Edits to a minibinder against an Agaricineae galectin

The target is a galectin from Agaricineae, with this sequence: MDYKDDDDKHMTTSAVNIYNISAGASVDLAAPVTTGDIVTFFSSALNLSAGAGSPNNTALNLLSENGAYLLHIAFRLQENVIVFNSRQPNAPWLVEQRVSNVANQFIGSGGKAMVTVFDHGDKYQVVINEKTVIQYTKQISGTTSSLSYNSTEGTSIFSTVVEAVTYTGLAKLAAALE

The starting binder is a 77-residue miniprotein: SEEEEEEQEKVYKKALKKVNKAVEKKMDKKGIKDPNLRESLLLYYALKLDDYWDEQGGFSEEEIDKNFKEIAKAIGI

Folding the sequences together gives this model.
């Protein structure tokens, strides 16, 4: 009976958690995000003219317990790129990856934004408004313990408060459908 | 091209509808009633479809109609 009991426990550990993150703030996750789990960031605004004439930067981050940036997603309007990277605490940024044309990635958003990160274990799949924009091979392995939302000089392409929704325990829940 | 992108988006939405129906059927069969669990599973498989779609370089509408069983197997439904 032990194997079926484990399946029942997996189904009871699934969670959907909702967090509000102000620009410049972070939130600690009640349920960490790991392999098979999802984070979706929702913004009620999308201002693709914000800070276009300055090096302003809007970022969404997944952080480990020890403060590593497991995934840093930076929307750089001046350079017109979305940058993806990682770094250890107090260390230089690792190898960045870029997706060109910020506005193109938000086609169909209608003045709002949705950015989703699916942790596949070996990679993060980053989705903007239902379209994968990058499959980011992890440079730092780890469990996401907190999320942060940053903008340079208080200017952001997103609303002042971003809602983050985490979906955890999904791989075990999906296995239960077998 | 812009024409290819529009066609791919249309075909993707058709594939997603089929995936959602298959996931709904499995959730119903297994008695999963909690709206949060159902939302989570629908999202999970939608993302798996999108990941597979990106990996395969897209599909034609005929490929969706003819090969859905293979697509479903690839994403685990």
């Amino acid at each position: 009976m032990d194997y079926k009991d484990d399946d029942d426990k997996h189904m009871t550990t699934s969670a959907v958690n909702i967090y509000n993150i102000s620009a410049g703030a972070s939130v600690d996750l009640a349920a960490p995000v790991t392999t098979g789990d999802i984070v979706t960031f929702f913004s009620s605004a999308l201002n693709l003219s914000a800070g276009a004439g300055s090096p302003n930067n809007t970022a969404l981050n997944l952080l480990s317990e020890n403060g590593a940036y497991l995934l840093h997603i930076a929307f750089r309007l001046q350079e017109n790129v979305i940058v993806f990277n990682s770094r250890q605490p107090n260390a230089p940024w690792l190898v960045e990856q870029r997706v060109s044309n910020v506005a193109n990635q938000f086609i169909g958003s209608g003045g709002k934004a949705m950015v989703t990160v699916f942790d596949h274990g070996d990679k993060y799949q980053v989705v903007i408004n239902e379209k994968t924009v990058i499959q980011y091979t992890k440079q730092i392995s780890g469990t996401t313990s907190s999320l942060s939302y940053n903008s340079t000089e208080g200017t952001s392409i997103f609303s002042t408060v971003v809602e983050a929704v985490t979906y955890t325990g999904l791989a075990k829940l999906a296995a239960a459908l077998e | 091209s812009e024409e290819e992108e529009e066609e791919q988006e249309k075909v993707y939405k058709k594939a997603l509808k089929k995936v959602n129906k298959a996931v709904e059927k499995k959730m119903d069969k297994k008695g999963i009633k909690d709206p949060n669990l159902r939302e989570s599973l629908l999202l999970y498989y939608a993302l798996k479809l999108d990941d597979y779609w990106d990996e395969q370089g897209g599909f034609s509408e005929e490929e969706i109609d003819k090969n859905f069983k293979e697509i479903a197997k690839a994403i685990g439904i």

None of these binders has been made or tested, so all structures and binding effects are predictions.

The first design carries Y44N, in the binder's second helix. Predicted summary for Y44N: a large setback. Tyr44 lies against the target's Phe118, Leu170 and Ala174, and with asparagine the binder has no reliable placement. A short polar amide probably cannot cover this nonpolar patch as an aromatic ring does.

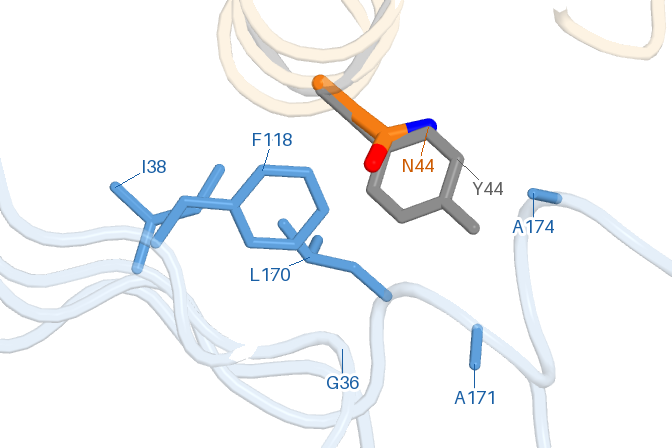
Y44N laid onto the parent's pose near target Phe118, Leu170 and Ala174, with the old side chain gray, the new one orange and target residues blue. These views use one predicted model apiece and draw its polar contacts as dashes; the text goes by what most predictions agree on, which may be fewer bonds.

For the I32L variant, edited in the loop between the binder's helices, we'd expect binding on par with the parent's. Ile32 touches the target's Met11 and Leu177, while leucine makes no lasting contact. These loop contacts seem to contribute little.

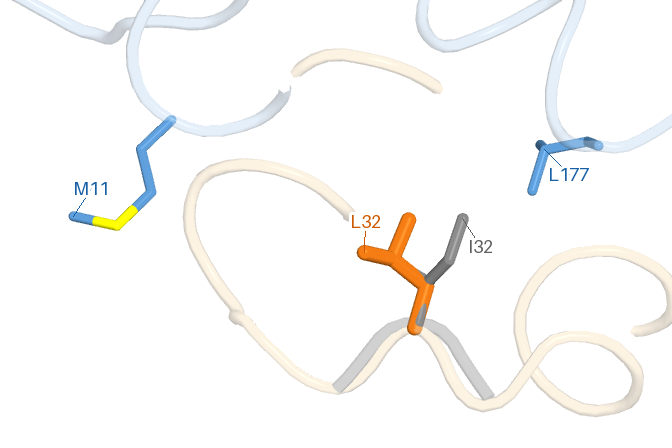
I32L with target Met11 and Leu177.

Effect on affinity of E55D, in the second helix: none expected. Both acids only graze the target's Gln135, so shortening the side chain changes little. The binder's Ile32 also leaves target Met11, at no apparent cost.

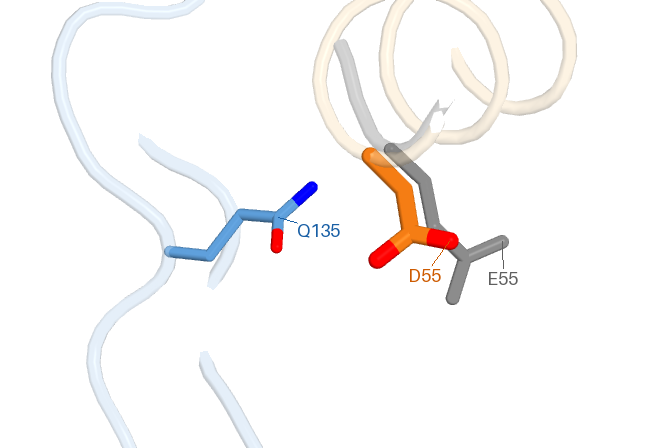
E55D with target Gln135.

For binding to the target, the combination of Y44E, L47Y, D50K and D54S is predicted to be highly detrimental. In the parent, Leu47 sits on the target's Ile38, Thr116, Phe118 and Val127, while Asp50 and Asp54 hydrogen-bond to target Thr132 and Gln135 respectively. The variant has no dependable binding geometry. A charge in place of Tyr44 and a bulkier ring at 47 are plausible causes, but the edits cannot be separated.

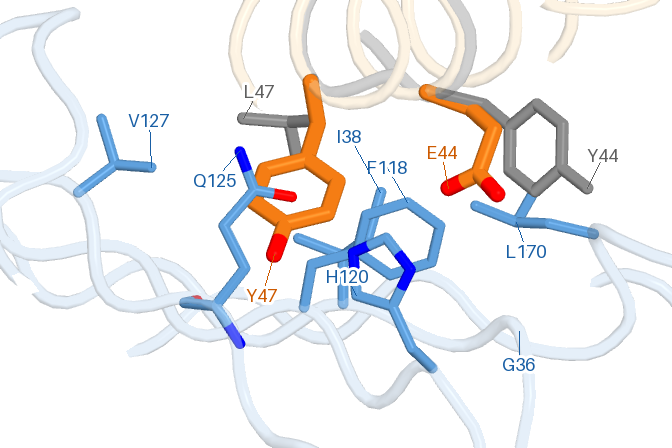
L47Y and Y44E laid onto the parent's pose, with target Ile38, Phe118, Val127 and Leu170.

In the S40N variant, the binder's modelled hold on the target is stronger. Ser40, in the second helix, only brushes the target's Val16, Tyr167 and Leu170, whereas asparagine rests against Tyr167 and Leu170. The longer side chain probably fills space that serine leaves open. The binder's Ile32 loses target Met11 and its Leu43 loses target Ile38, but the balance is favorable and this design becomes the parent.

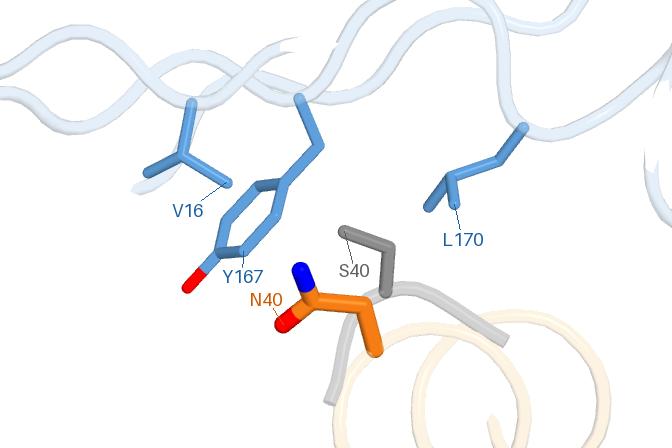
S40N with target Val16, Tyr167 and Leu170.

Predicted summary for I32V, L41F, L47H and E55N together: a large setback. The parent's Ile32 touches target Leu177, Leu41 meets target Leu173 and Ala174, and Glu55 now forms a salt bridge with target Lys123. The variant cannot be placed with any certainty. Histidine brings polar atoms into Leu47's largely nonpolar site, and phenylalanine may crowd the target helix, though neither edit is tested alone.

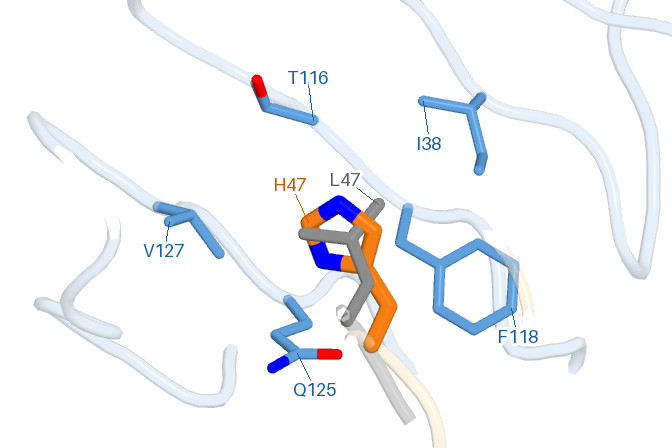
L47H with target Ile38, Thr116, Phe118 and Val127.

For the variant with L37W, Y45I, L47Q and E55N, we'd expect binding to be much weaker than the parent's. In the parent, Leu37 leans on target Leu173, and Tyr45 lies against target Ala174 and hydrogen-bonds to its backbone. No clear binding arrangement remains after the edits. Putting a polar residue in place of Leu47 is again a suspect, but the bulky tryptophan or the other edits could also be responsible.

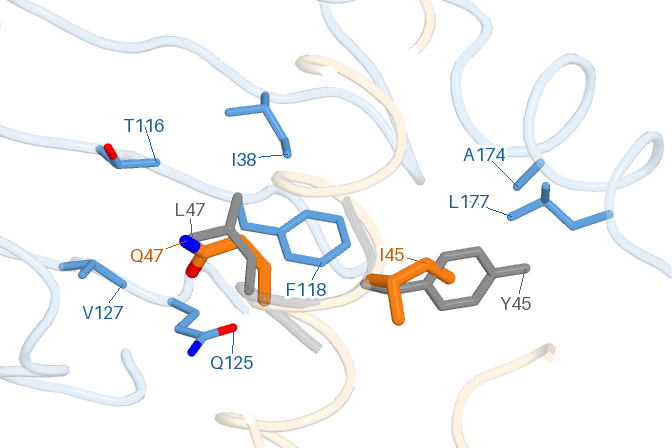
L47Q and Y45I with target Ile38, Phe118, Val127, Ala174 and Leu177.

Effect on affinity of K30M, Y45F, D50E and D54E together: none expected. Met30, in the first helix, keeps lysine's contact with target Leu177 and adds Ala176. Phe45 lacks tyrosine's hydrogen bond but covers target Ala174 and Leu177. Glu50 retains a bond to the backbone of target Thr132, and Glu54 reaches beyond Thr132 to Gln135. Meanwhile the binder's Ile32 loses target Leu177, and its Leu41 trades target Leu173 for Leu170. Gains and losses may cancel, and the Asn40 parent stays.

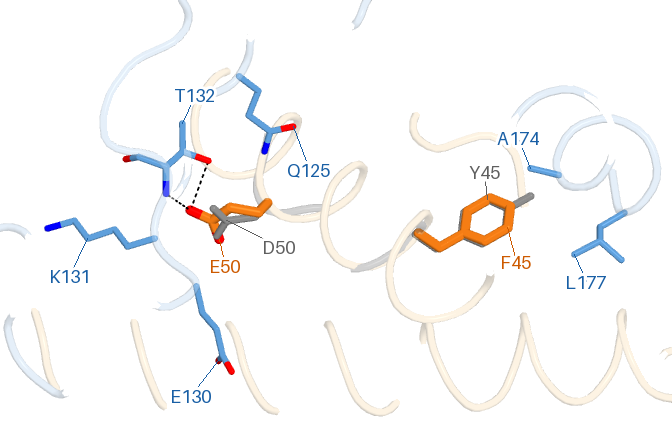
D50E and Y45F with target Thr132, Ala174 and Leu177.

For binding to the target, D51N is predicted to be neutral. Asp51, in the second helix, lies against the target's His120 and Gln125, forms a salt bridge with Lys123 and hydrogen-bonds to Gln135. Asparagine keeps the packing and hydrogen-bonds to Lys123, while the binder's Asp54 takes up a bond to Gln135. The charge at 51 appears dispensable.

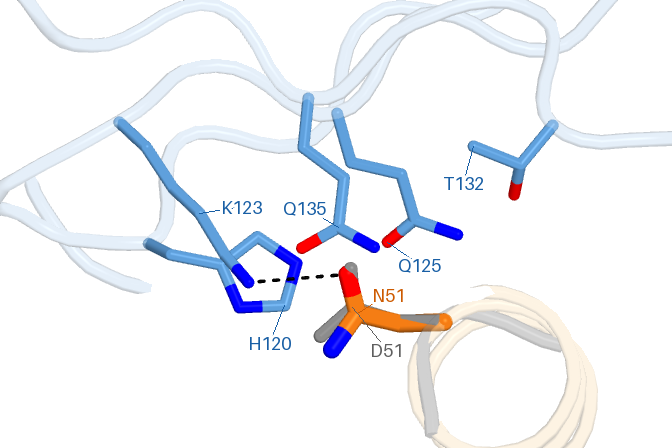
D51N with target His120, Lys123, Gln125 and Gln135.

In the variant with K30D, L41Y, D50Y and G76R, the binder's modelled hold on the target is far weaker. The parent's Lys30 and Leu41 rest on the target's C-terminal helix, Asp50 bonds to target Thr132, and Gly76, near the binder's end, skims target Glu178. The variant finds no trustworthy fit. Tyrosine may be too large at 41 or 50, and aspartate at 30 offers little nonpolar surface, but the cause is unresolved.

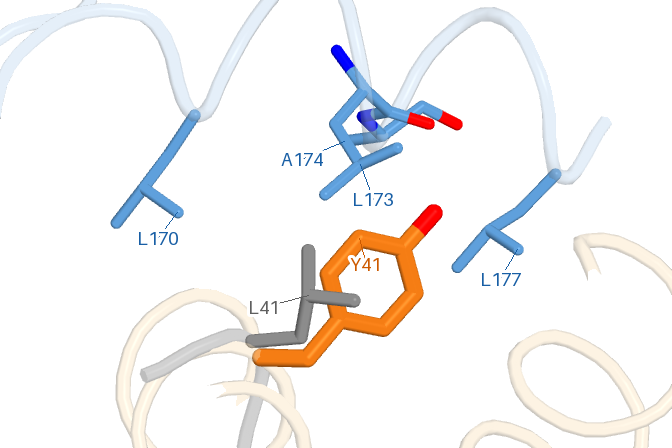
L41Y laid onto the parent's pose, with target Leu170, Leu173, Ala174 and Leu177.

Predicted summary for Y12L: a neutral change. Neither tyrosine nor leucine at this first-helix position stays in contact with the target, which probably explains why the ring can go.

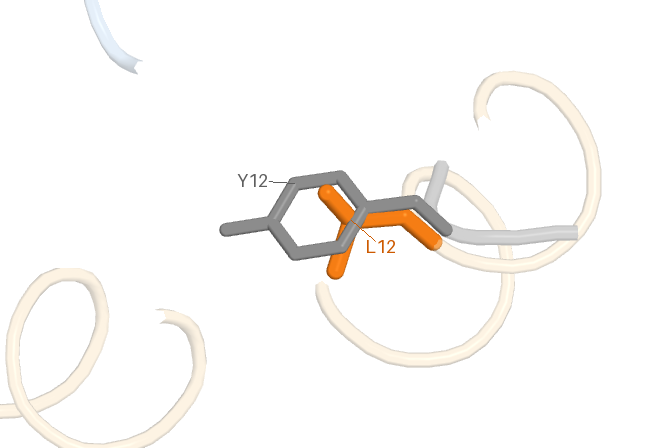
Y12L, with no target residue close enough to be drawn.

For the variant with L37M, K48R, D54E and G76K, we'd expect binding on par with the parent's. Met37 takes over leucine's contact with target Leu173, and Arg48 lies on target Phe118 as lysine does, both swaps preserving the side chain's character. Glu54 adds target Gln135, while the binder's Glu55 loses both that residue and its salt bridge to target Lys123. Lys76, like glycine, hardly reaches target Glu178.

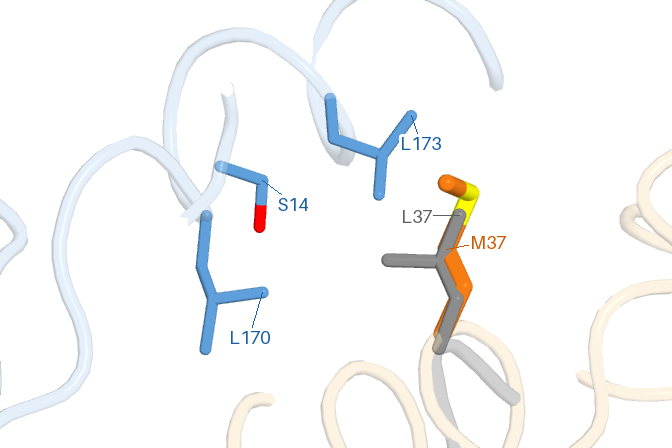
L37M with target Ser14, Leu170 and Leu173.

Effect on affinity, D51G: none expected. Of aspartate's contacts with the target's His120, Lys123, Gln125 and Gln135, only the bond from the binder's backbone to Gln135 survives. The binder's Leu47 regains target Val127 and its Asp54 bonds to Gln135, which may compensate. Together with D51N, this suggests that the side chain at 51 matters less than its contacts imply.

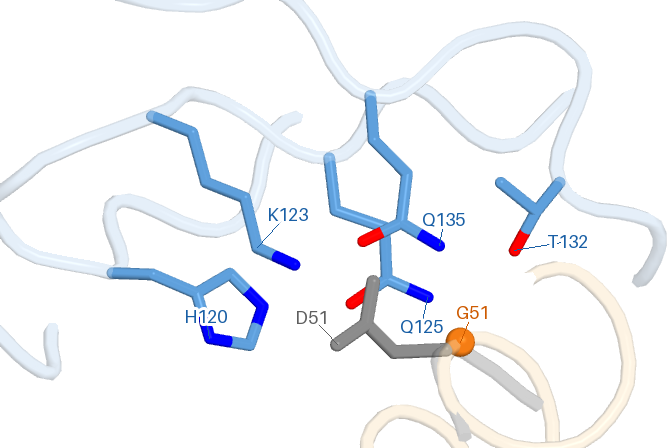
D51G with target His120, Lys123, Gln125 and Gln135.

For binding to the target, the combination of M27I, K30F, I32T and D50E is predicted to be highly detrimental. The binder shifts position, and residue 30 leaves target Leu177 to lie, as phenylalanine, on Ser14, Ala15, Val16, Leu170 and Leu173. Ile27 and Thr32 lose their predecessors' contact with Leu177, Glu50 no longer holds target Thr132, and the binder's Glu55 leaves target Gln135. D50E is tolerated in an earlier combination, so the edits around the loop are likelier causes. The ring's new contacts evidently do not offset the losses.

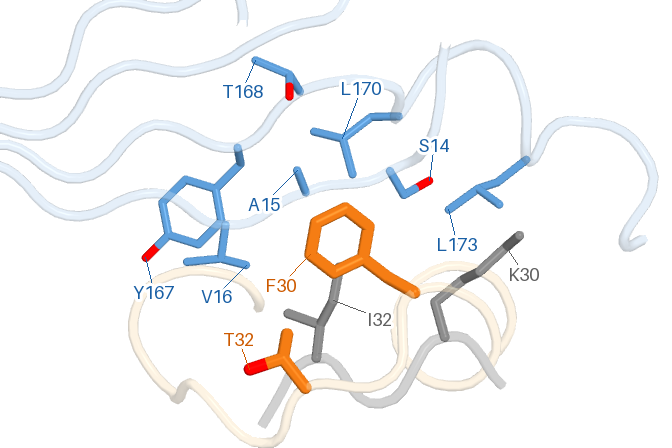
K30F and I32T with target Ser14, Val16, Leu170 and Leu173, the parent laid onto the new pose.

In the Y44V variant, the binder's modelled hold on the target is weaker. The parent's Tyr44 spans the target's Phe118, Leu170, Ala171 and Ala174, but valine reaches only Leu170. Elsewhere the binder's Lys26 bonds to the backbone of target Leu177 and its Leu43 regains target Ile38, while its Ile32 loses Leu177. The penalty is milder than with asparagine, suggesting that both nonpolar character and size matter at 44.

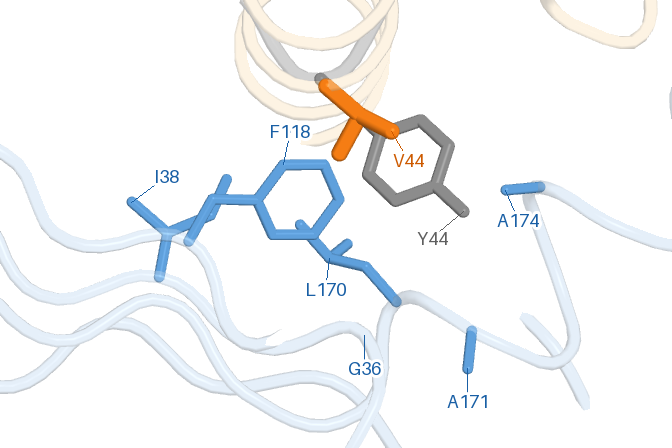
Y44V with target Phe118, Leu170, Ala171 and Ala174.

Predicted summary for E9R, L37N, D50S and D54F together: an improvement. Where Glu9 in the first helix has no lasting contact, arginine lies against target Ile107 and hydrogen-bonds to its backbone. Asn37 keeps leucine's contact with target Leu173 and adds a hydrogen bond to Asp8. Ser50 maintains aspartate's bonding to target Thr132 and also bonds to the backbone of Glu130. Phe54 extends along the target strand from Thr132 through Val133 and Ile134 to Gln135, where aspartate touches only Thr132.

The binder's Glu5 also gains a salt bridge with target Lys131 and its Leu47 regains target Val127, while its Glu55 loses target Lys123 and Gln135. A small serine may let the helix sit close to the strand while the ring covers more of it, but no single edit can be credited. All four are kept.

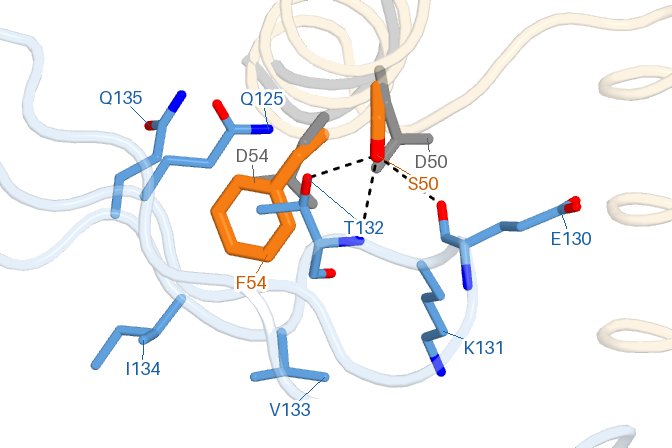
D50S and D54F with target Glu130, Thr132, Val133, Ile134 and Gln135.

That design is the best overall, carrying E9R, L37N, S40N, D50S and D54F. It has a confidently modelled interface and is predicted to bind much more strongly than the starting binder.

Its sequence is: SEEEEEEQRKVYKKALKKVNKAVEKKMDKKGIKDPNNRENLLLYYALKLSDYWFEQGGFSEEEIDKNFKEIAKAIGI

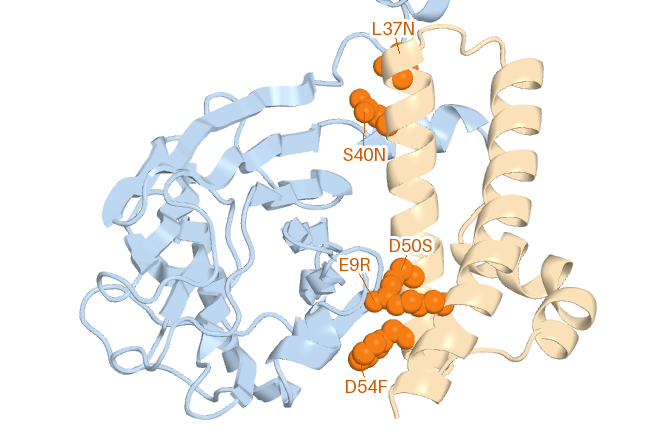
The whole final complex, with the target pale blue, the binder pale orange and the side chains that differ from the start as orange spheres.

The predictions favor a binder whose second helix covers the nonpolar surface between the target's strands and its C-terminal helix. The clearest preferences are a large aromatic at binder position 44, over target Phe118 and Leu170, and asparagine rather than serine at 40, against target Tyr167. Leucine is the safest choice at 41 and 47, although its replacements are seen only in combinations. With the same caveat, the predictions favor a small hydrogen-bonding residue at 50 and an aromatic at 54 along target Thr132 to Gln135, arginine at 9 and asparagine at 37.

Binder positions 12, 32, 51 and 55 tolerate the single edits tried. The changes to avoid are a small or polar residue at 44 and, more tentatively, polar or bulky residues at 47, rings at 41, and combined edits that pull residues 27, 30 and 32 away from target Leu177.